How can a binder cover a surface where greasy and charged side chains lie side by side? This site, on a fibronectin type III domain-containing protein from Nitrosopumilus, spreads tyrosines and aliphatic residues across its strands, with a lysine among them and an acidic loop nearby.

Target sequence: MLFTLVVILNFDDVHAQPLQEVNADVIEFDGTFATVKISWNDNGASYYKVGCVSCMPNLSDTTTENLMVLANVASFADGNALLYVIAYDDADEIISAKQVMVKLK

Starting nanobody: QVQLVESGGGMVQPGGSLRLSCAASGFPVKIDNMSWVRRAPGKGPEWVSTIMIGLFQANYADSVKGRFTISRDNAKNTLYLQMNSLKPEDTALYYCAANLRRQPVAHWGQGTQVTVSS

This is the structural model for those sequences.
């Protein structure tokens, strides 16, 4: 009964649903590269992209799940890695995004 | 071909201002976000600012908050970085980068030099 209204809400560009509870956990770190688990609450998006701004080359991948394990995460010079999650609707438009800073060392 | 060309760098005294531009052309798909990243002599990359395109959502490194403003002119397809209250530690080569929808690798410009010294 509720799922049909969710599709309509995803067309409300003025009231995009924010990503919430975006968490990043370092699973492994070898001194240069980390494996990081990024998770968030489902916000009704069609799919998500997770990316790494601090990585060279910049890494990103997509998922329909509400979490991703991203390998080979590198930090900027200050030891922080900058990750992001972007939520997309079924028209392939951005509906929400969140940035997460993760201290690697 | 995708091109990002930075400009607006130069030499300025401490306390001065500069506005950097990054002209983007040849993009085959929508841009998800754009960033400024800088490299000081002898140092690794340092994040400055990122803007999430379409959401008008901007974030800044603590070292530049309140002094720098990232913005984009969609009509000109140009990213800007307004830099105020410049300090000697802001001296660096400033690069812009763009992450495209459905593409895993960012595109980078060649950088524009900012030098803050007396």
């Amino acid at each position: 009964m509720l799922f049909t209204l969710v599709v309509i809400l995803n067309f409300d560009d003025v009231h995009a649903q924010p990503l919430q509870e975006v968490n990043a956990d370092v699973i492994e770190f070898d001194g240069t590269f980390a494996t990081v688990k990024i998770s968030w609450n489902d916000n009704g998006a069609s799919y998500y992209k997770v990316g790494c701004v601090s990585c060279m080359p910049n890494l990103s991948d997509t998922t329909t799940e509400n979490l991703m394990v991203l390998a080979n995460v590198a930090s900027f010079a200050d030891g922080n890695a900058l990750l992001y999650v972007i939520a997309y609707d079924d028209a392939d438009e951005i509906i929400s995004a969140k940035q997460v800073m993760v201290k690697l060392k | 071909q995708v091109q990002l060309v930075e400009s607006g760098g130069g030499m300025v005294q401490p306390g001065g201002s500069l506005r950097l531009s990054c002209a983007a052309s040849g993009f085959p798909v929508k841009i998800d976000n754009m960033s400024w990243v800088r490299r000081a002599p002898g140092k690794g990359p340092e994040w400055v600012s990122t803007i999430m395109i379409g959401l008008f959502q901007a974030n800044y490194a603590d070292s530049v908050k309140g002094r720098f403003t990232i913005s984009r002119d969609n009509a000109k397809n140009t990213l800007y970085l307004q830099m105020n209250s410049l300090k000697p530690e802001d001296t660096a080569l400033y690069y812009c980068a763009a992450n495209l929808r459905r593409q895993p690798v960012a595109h980078w410009g060649q950088g524009t030099q900012v030098t803050v010294s007396s």

Every structure here is predicted, and every verdict on binding is computed from those models rather than measured. Residues are numbered sequentially along each chain, not by an antibody scheme. Each candidate mutates the working design, the best nanobody so far, and is compared with it.

## Candidate 1

What does A106→L do in CDR3, where the binder's alanine rests against target N58?

Result: Predicted binding is about the same, so the starting nanobody stays. Leucine also rests on target N58, and its extra bulk finds no new partner.

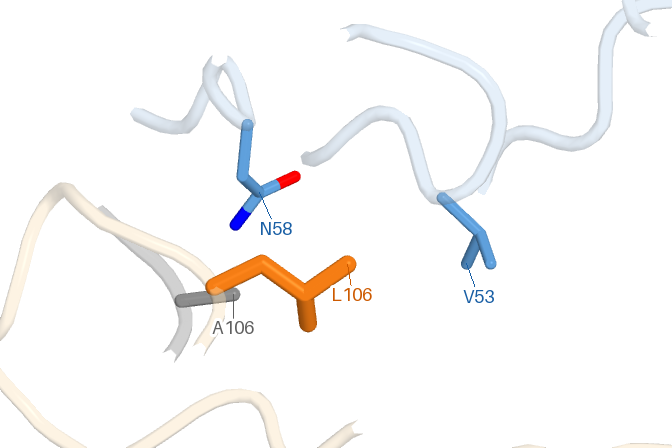
A106→L near target V53 and N58, with the old side chain gray, the new one orange and target residues blue. The close-ups each come from a single predicted structure, whose polar contacts are dashed; the text counts only contacts that most of the models share.

## Candidate 2

In CDR3, binder N99 grazes target K49, N58 and Y84, while binder R102 forms a salt bridge with target D92. What follows from N99→L + R102→G?

Result: This is a much poorer predicted binder, with no reliable pose. Losing the bridge or putting a greasy group near a lysine could each be responsible.

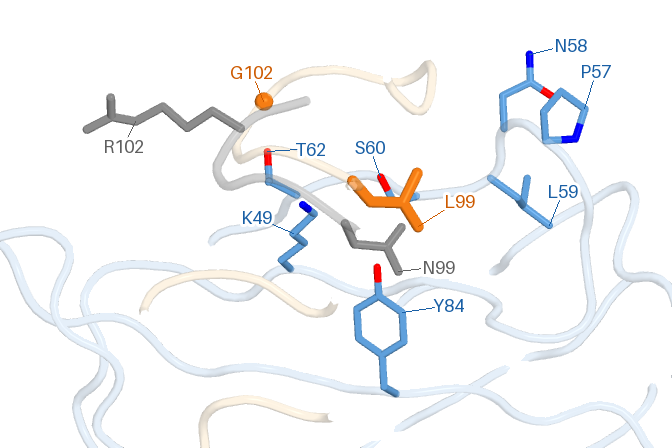
N99→L + R102→G, with target K49, N58 and Y84.

## Candidate 3

Binder N59 in CDR2 touches target Q99. In CDR3, Q103 brushes target K49 and S60, and A106 meets target N58. How does N59→R + Q103→R + A106→T fare?

Result: It is a poorer predicted binder and cannot be placed with confidence. An arginine near target K49 may be repelled, though no mutation is tested alone.

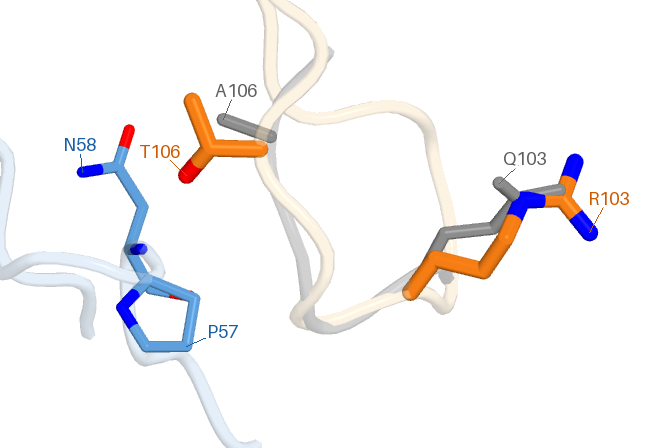
Q103→R + A106→T overlaid on the earlier pose, near target P57 and N58.

## Candidate 4

Binder L55 in CDR2 lies on target I94, S96 and A97. Binder R101 in CDR3 leans on target Y88 and I94 and hydrogen-bonds to the backbone of target D92. What about L55→G + R101→E?

Result: The pair makes a far poorer predicted binder, its position uncertain. Glycine has no side chain to pack, and glutamate probably sits badly beside the target's acidic loop.

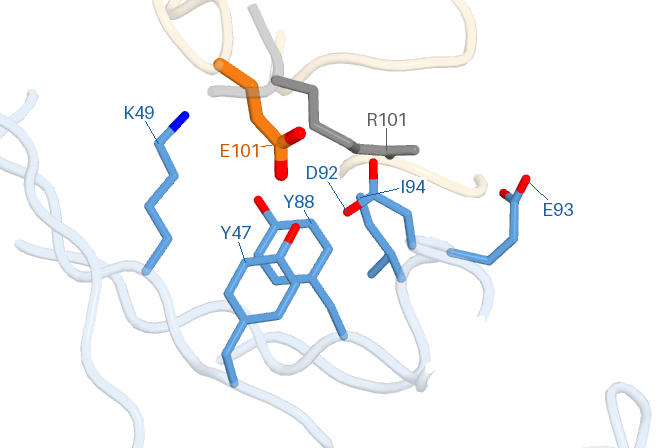
R101→E overlaid on the earlier pose, near target Y88, D92 and E93.

## Candidate 5

What happens with N59→H + R101→M + A106→Q, replacing residues that touch target Q99, the target's Y88, D92 and I94 patch, and target N58, respectively?

Result: No dependable pose emerges for this much poorer predicted binder. Methionine cannot donate arginine's hydrogen bond, which may matter, but the other mutations could also contribute.

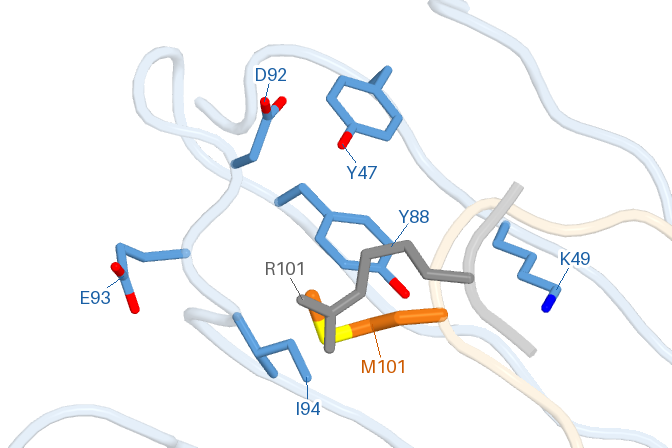
R101→M beside target Y88, D92 and I94.

## Candidate 6

Binder D32 in CDR1 pairs with target K49, hydrogen-bonds to target Y88 and contacts target I86, Y88 and I94. In CDR2, T50 skims target V53, L82 and Q99, the last also touched by binder N59. What does D32→N + T50→I + N59→D bring?

Result: The candidate is a far poorer predicted binder, without a trustworthy pose. Neutralizing binder D32 plausibly costs its attraction to the lysine, although the CDR2 mutations cloud that reading.

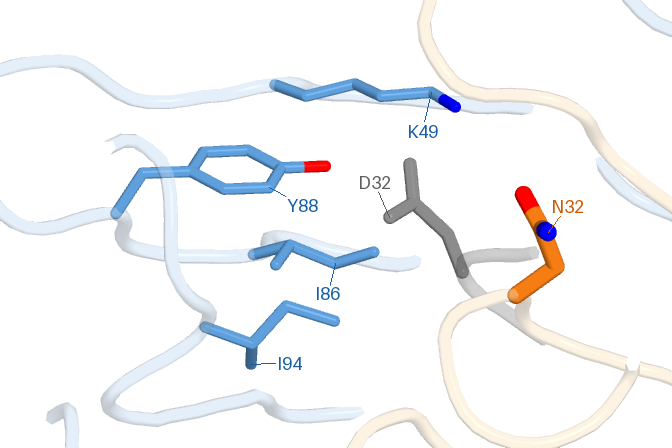
D32→N overlaid on the earlier pose, near target K49 and Y88.

## Candidate 7

Binder L55 covers target I94, S96 and A97, and binder R101 reaches target Y88, D92 and I94. How do the aromatic rings of L55→W + R101→Y compare?

Result: They give a much poorer predicted binder with no settled placement. One or both rigid rings may fit badly where flexible chains lay.

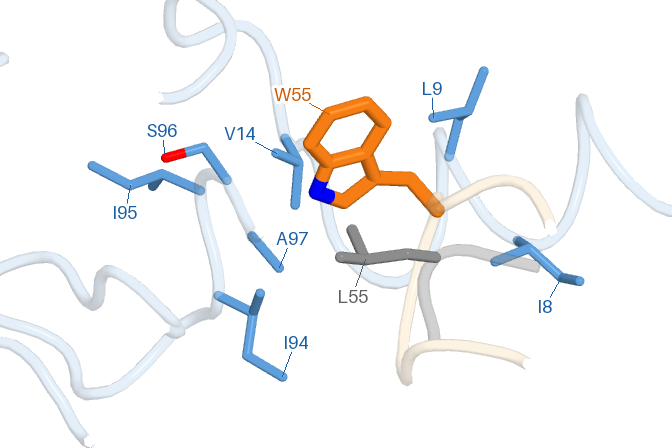
L55→W beside target I94, S96 and A97.

## Candidate 8

What does L55→G do alone, removing the side chain that lies on target I94, S96 and A97?

Result: This single mutation yields a far poorer predicted binder and leaves the pose in doubt. Leucine's packing probably anchors CDR2, though glycine may also loosen the loop. This loss could by itself account for candidate 4.

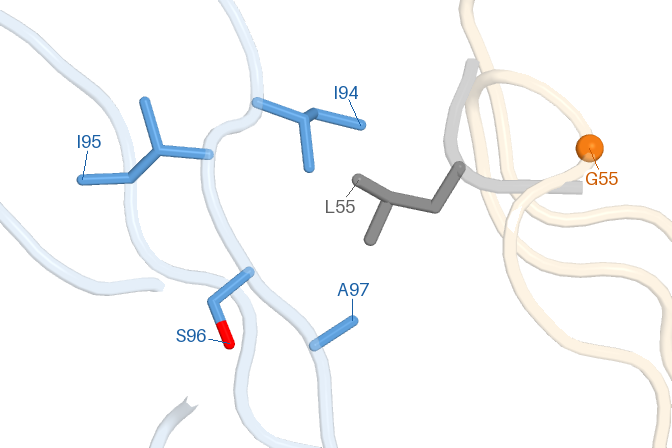
L55→G overlaid on the earlier pose, near target I94, S96 and A97.

## Candidate 9

Binder D32 engages target K49 and Y88. In CDR3, P104 skims target N58, L59 and S60, and A106 touches target N58. What comes of D32→Q + P104→E + A106→H?

Result: It is a much poorer predicted binder, lacking a credible pose. As in candidate 6, loss of the aspartate is a suspect, but it is not isolated.

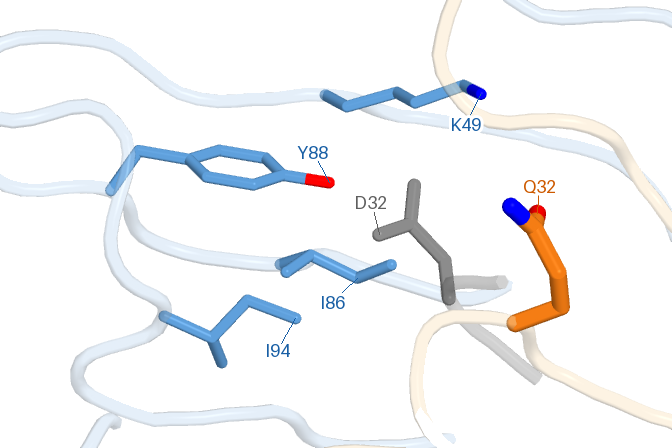
D32→Q among target K49, I86, Y88 and I94.

## Candidate 10

Binder N99 only grazes target K49, N58 and Y84. What is the effect of N99→D?

Result: This is a better predicted binder and becomes the working design. The aspartate forms a salt bridge with target K49, and both hydrogen-bonds to and packs against target Y84. With shape nearly unchanged, charge is the likely reason, apparently outweighing a lost hydrogen bond from binder Q57 to the target A97 backbone.

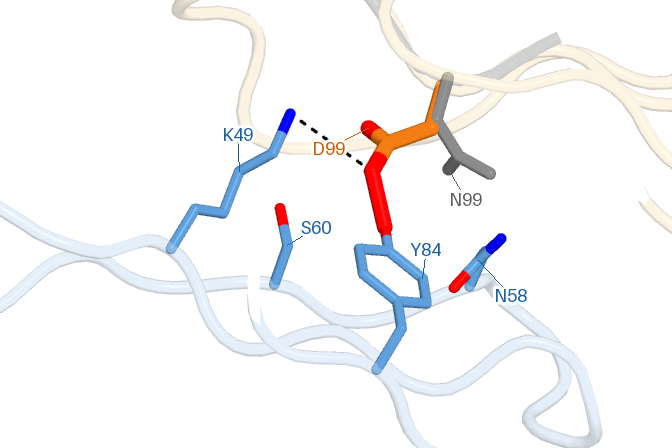
N99→D beside target K49 and Y84.

## Candidate 11

Binder N33 in CDR1 hardly reaches target Y84 and I86, and binder A106 rests on target N58. Where does N33→L + A106→L lead?

Result: The pair makes a better predicted binder, and both mutations carry forward. Binder L33 packs against target Y84, while binder L106 adds a backbone hydrogen bond to target N58. Since A106→L was neutral alone, hydrophobic contact at position 33 probably drives the gain, though that earlier test lacked N99→D.

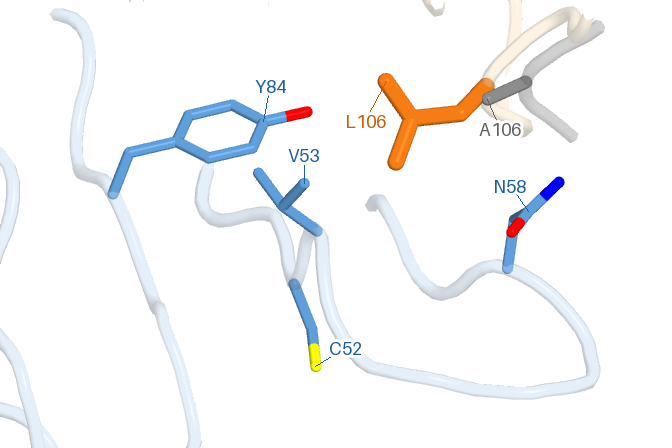
A106→L near target V53, N58 and Y84.

## Candidate 12

Binder M52 in CDR2 now lies along target A97, K98 and Q99, and the backbone of binder L100 in CDR3 hydrogen-bonds to target K49. What does M52→W + L100→K change?

Result: A poorer predicted binder emerges. Tryptophan reaches target Y84, I86, A97 and Q99, but position 100 loses its hydrogen bond. Repulsion between the new lysine and target K49 may outweigh the broader packing.

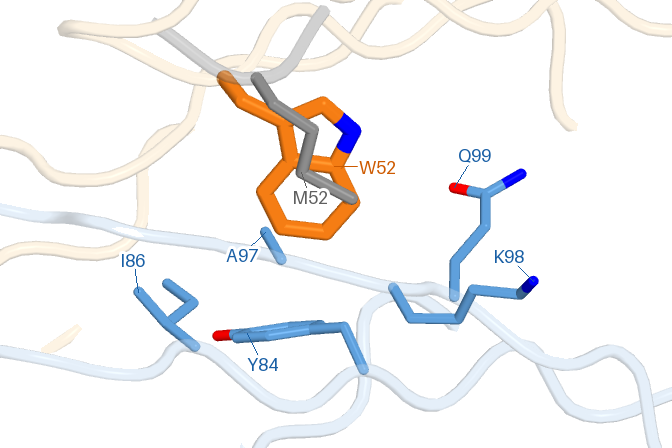
M52→W among target Y84, I86, A97 and Q99.

## Candidate 13

Binder M52 contacts target A97 through Q99, its CDR2 neighbor G54 has no steady partner, and binder R102 pairs with target D92. What about M52→I + G54→S + R102→K?

Result: Predicted binding holds level, and the working design stands. Isoleucine keeps only target A97, serine brushes target I94, and lysine preserves the salt bridge, suggesting that either positive side chain serves.

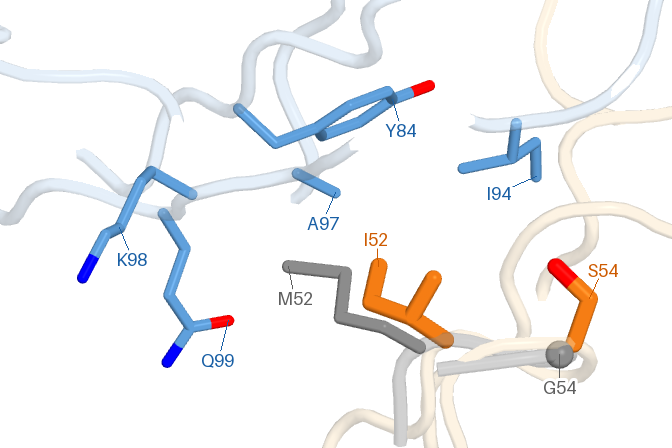
M52→I + G54→S near target I94, A97 and Q99.

## Candidate 14

Binder P104 now shares a backbone-to-backbone hydrogen bond with target S60. How does P104→A fare?

Result: It is neither a better nor a poorer predicted binder and is not kept. Alanine only skims target S60, so neither the ring nor that bond seems essential.

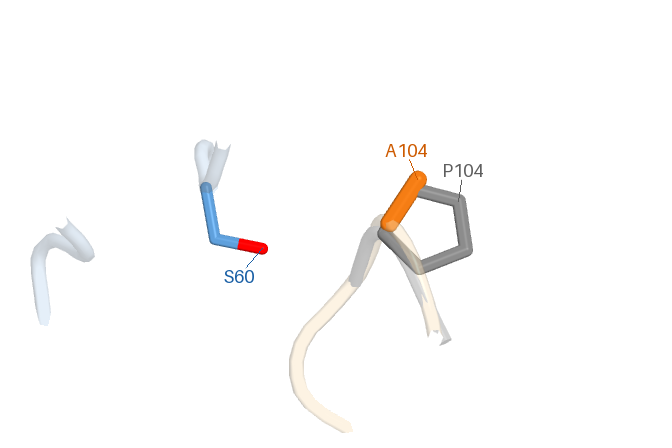
P104→A beside target S60.

## Candidate 15

Binder R101 contacts target Y88 and D92, while binder P104 and L106 hydrogen-bond to target S60 and N58, respectively. What follows from R101→H + P104→N + L106→D?

Result: The candidate is a comparable predicted binder, and nothing carries forward. The hydrogen bonds go, but each replacement packs against the same partners, which may suffice.

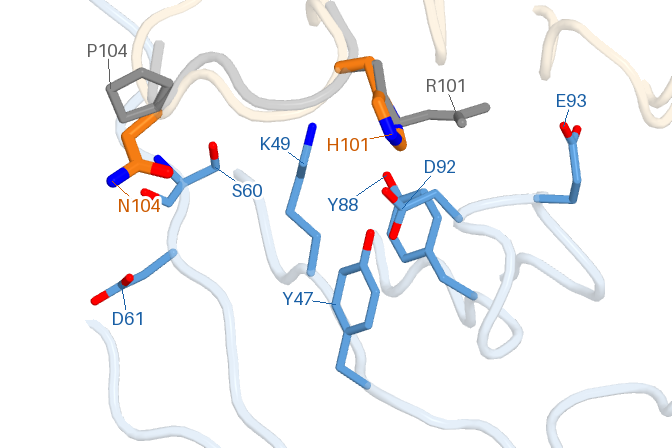
R101→H + P104→N near target S60, Y88 and D92.

## Candidate 16

Binder D99 engages target K49 and Y84. Further along CDR3, V105 skims target N58 and S60, and L106 holds target N58. What does D99→N + V105→G + L106→F do?

Result: It produces a poorer predicted binder. Asparagine hydrogen-bonds to both partners but forfeits the salt bridge, glycine stays peripheral, and phenylalanine spreads over target V53, N58 and Y84. Given candidate 10, the lost charge is the likeliest cause.

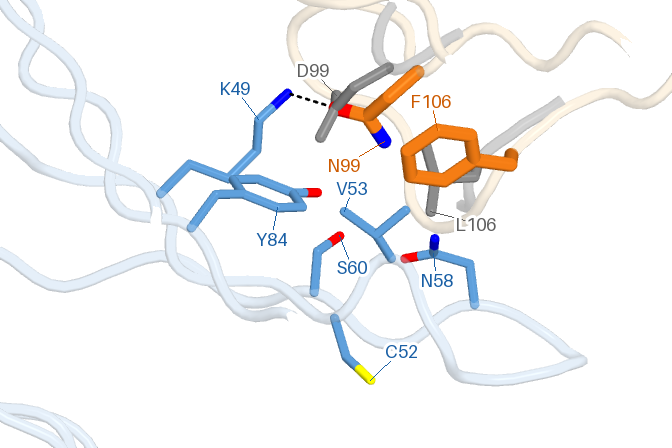
D99→N + L106→F near target K49, V53, N58 and Y84.

## Candidate 17

Binder M52 lies along target A97 through Q99, binder R101 meets target Y88 and D92, and binder P104 bonds to target S60. How does M52→I + R101→K + P104→A compare?

Result: It is a better predicted binder, and all three mutations join the working design. Isoleucine packs against target I94 and A97, lysine keeps the hydrogen bond to the target D92 backbone, and alanine touches target D61. Elsewhere, binder L33, Q57 and D99 gain contacts, while binder K30 loses its salt bridge to target E93.

M52→I and P104→A each appeared in a neutral candidate, so the gain may come from the lysine or from the combination.

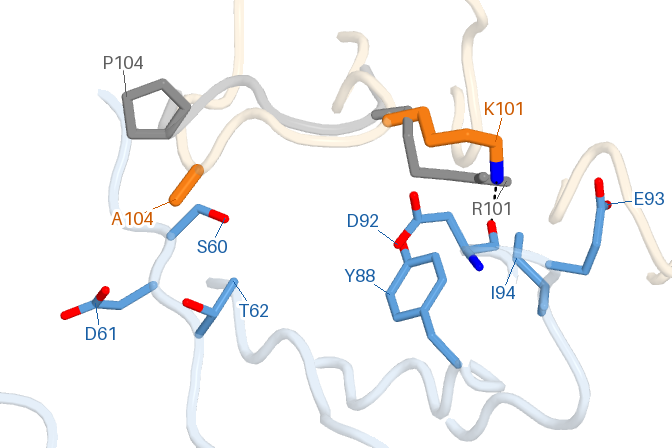
R101→K + P104→A near target S60, D61, Y88 and D92.

## Candidate 18

Binder D32 now hydrogen-bonds to target Y88 and packs against it and target I94. Binder L33 covers target Y84 and I86, and binder G54 grazes target I94. What comes of D32→L + L33→I + G54→S?

Result: This far poorer predicted binder is set aside. Position 32 keeps only target I94, which binder I52 and L55 no longer pack against. Position 33 retains its partners, and serine makes only glancing contact. Losing the aspartate probably unsettles this patch, though the mutation is not isolated.

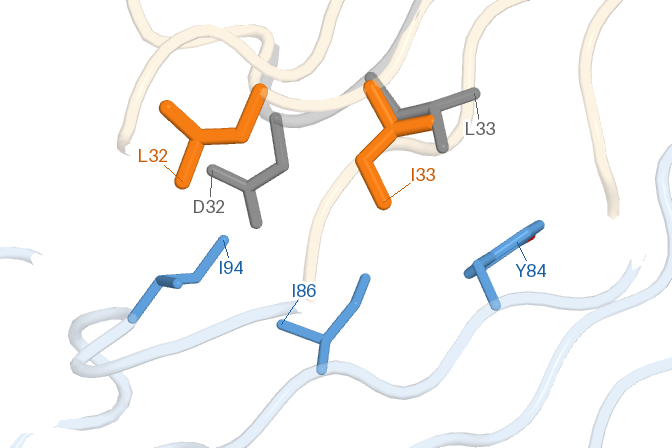
D32→L + L33→I near target Y84, I86 and I94, with the old binder overlaid on the new pose.

## What does this target want from a binder?

The best design is candidate 17, a far better predicted binder than the start, carrying N33→L + M52→I + N99→D + R101→K + P104→A + A106→L.

Final sequence: QVQLVESGGGMVQPGGSLRLSCAASGFPVKIDLMSWVRRAPGKGPEWVSTIIIGLFQANYADSVKGRFTISRDNAKNTLYLQMNSLKPEDTALYYCAADLKRQAVLHWGQGTQVTVSS

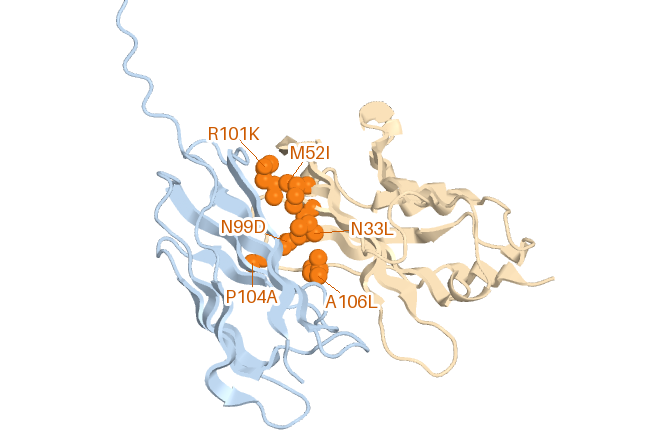
The final complex, with the target pale blue, the binder pale orange and the side chains that differ from the start as orange spheres.

The predictions favor hydrophobic cover for the target's strands, bordered by matched charges. Single mutations give the clearest evidence: binder position 99 favors aspartate facing target K49 and Y84, and position 55 favors keeping its leucine against target I94, S96 and A97.

Combined mutations suggest aliphatic side chains at binder positions 33 and 52, aspartate at 32 for target Y88, and a positive charge at 102 for target D92. Lysine, arginine and histidine all appear workable at binder position 101, while 104 and 106 are fairly permissive. Binder framework residues V37, P45 and W47 cover target F76 in the final model, but their importance is untested.

The predictions argue against stripping binder L55 to glycine and, less certainly, against replacing binder D32, adding positive charge near target K49, or placing an acid beside target D92 and E93.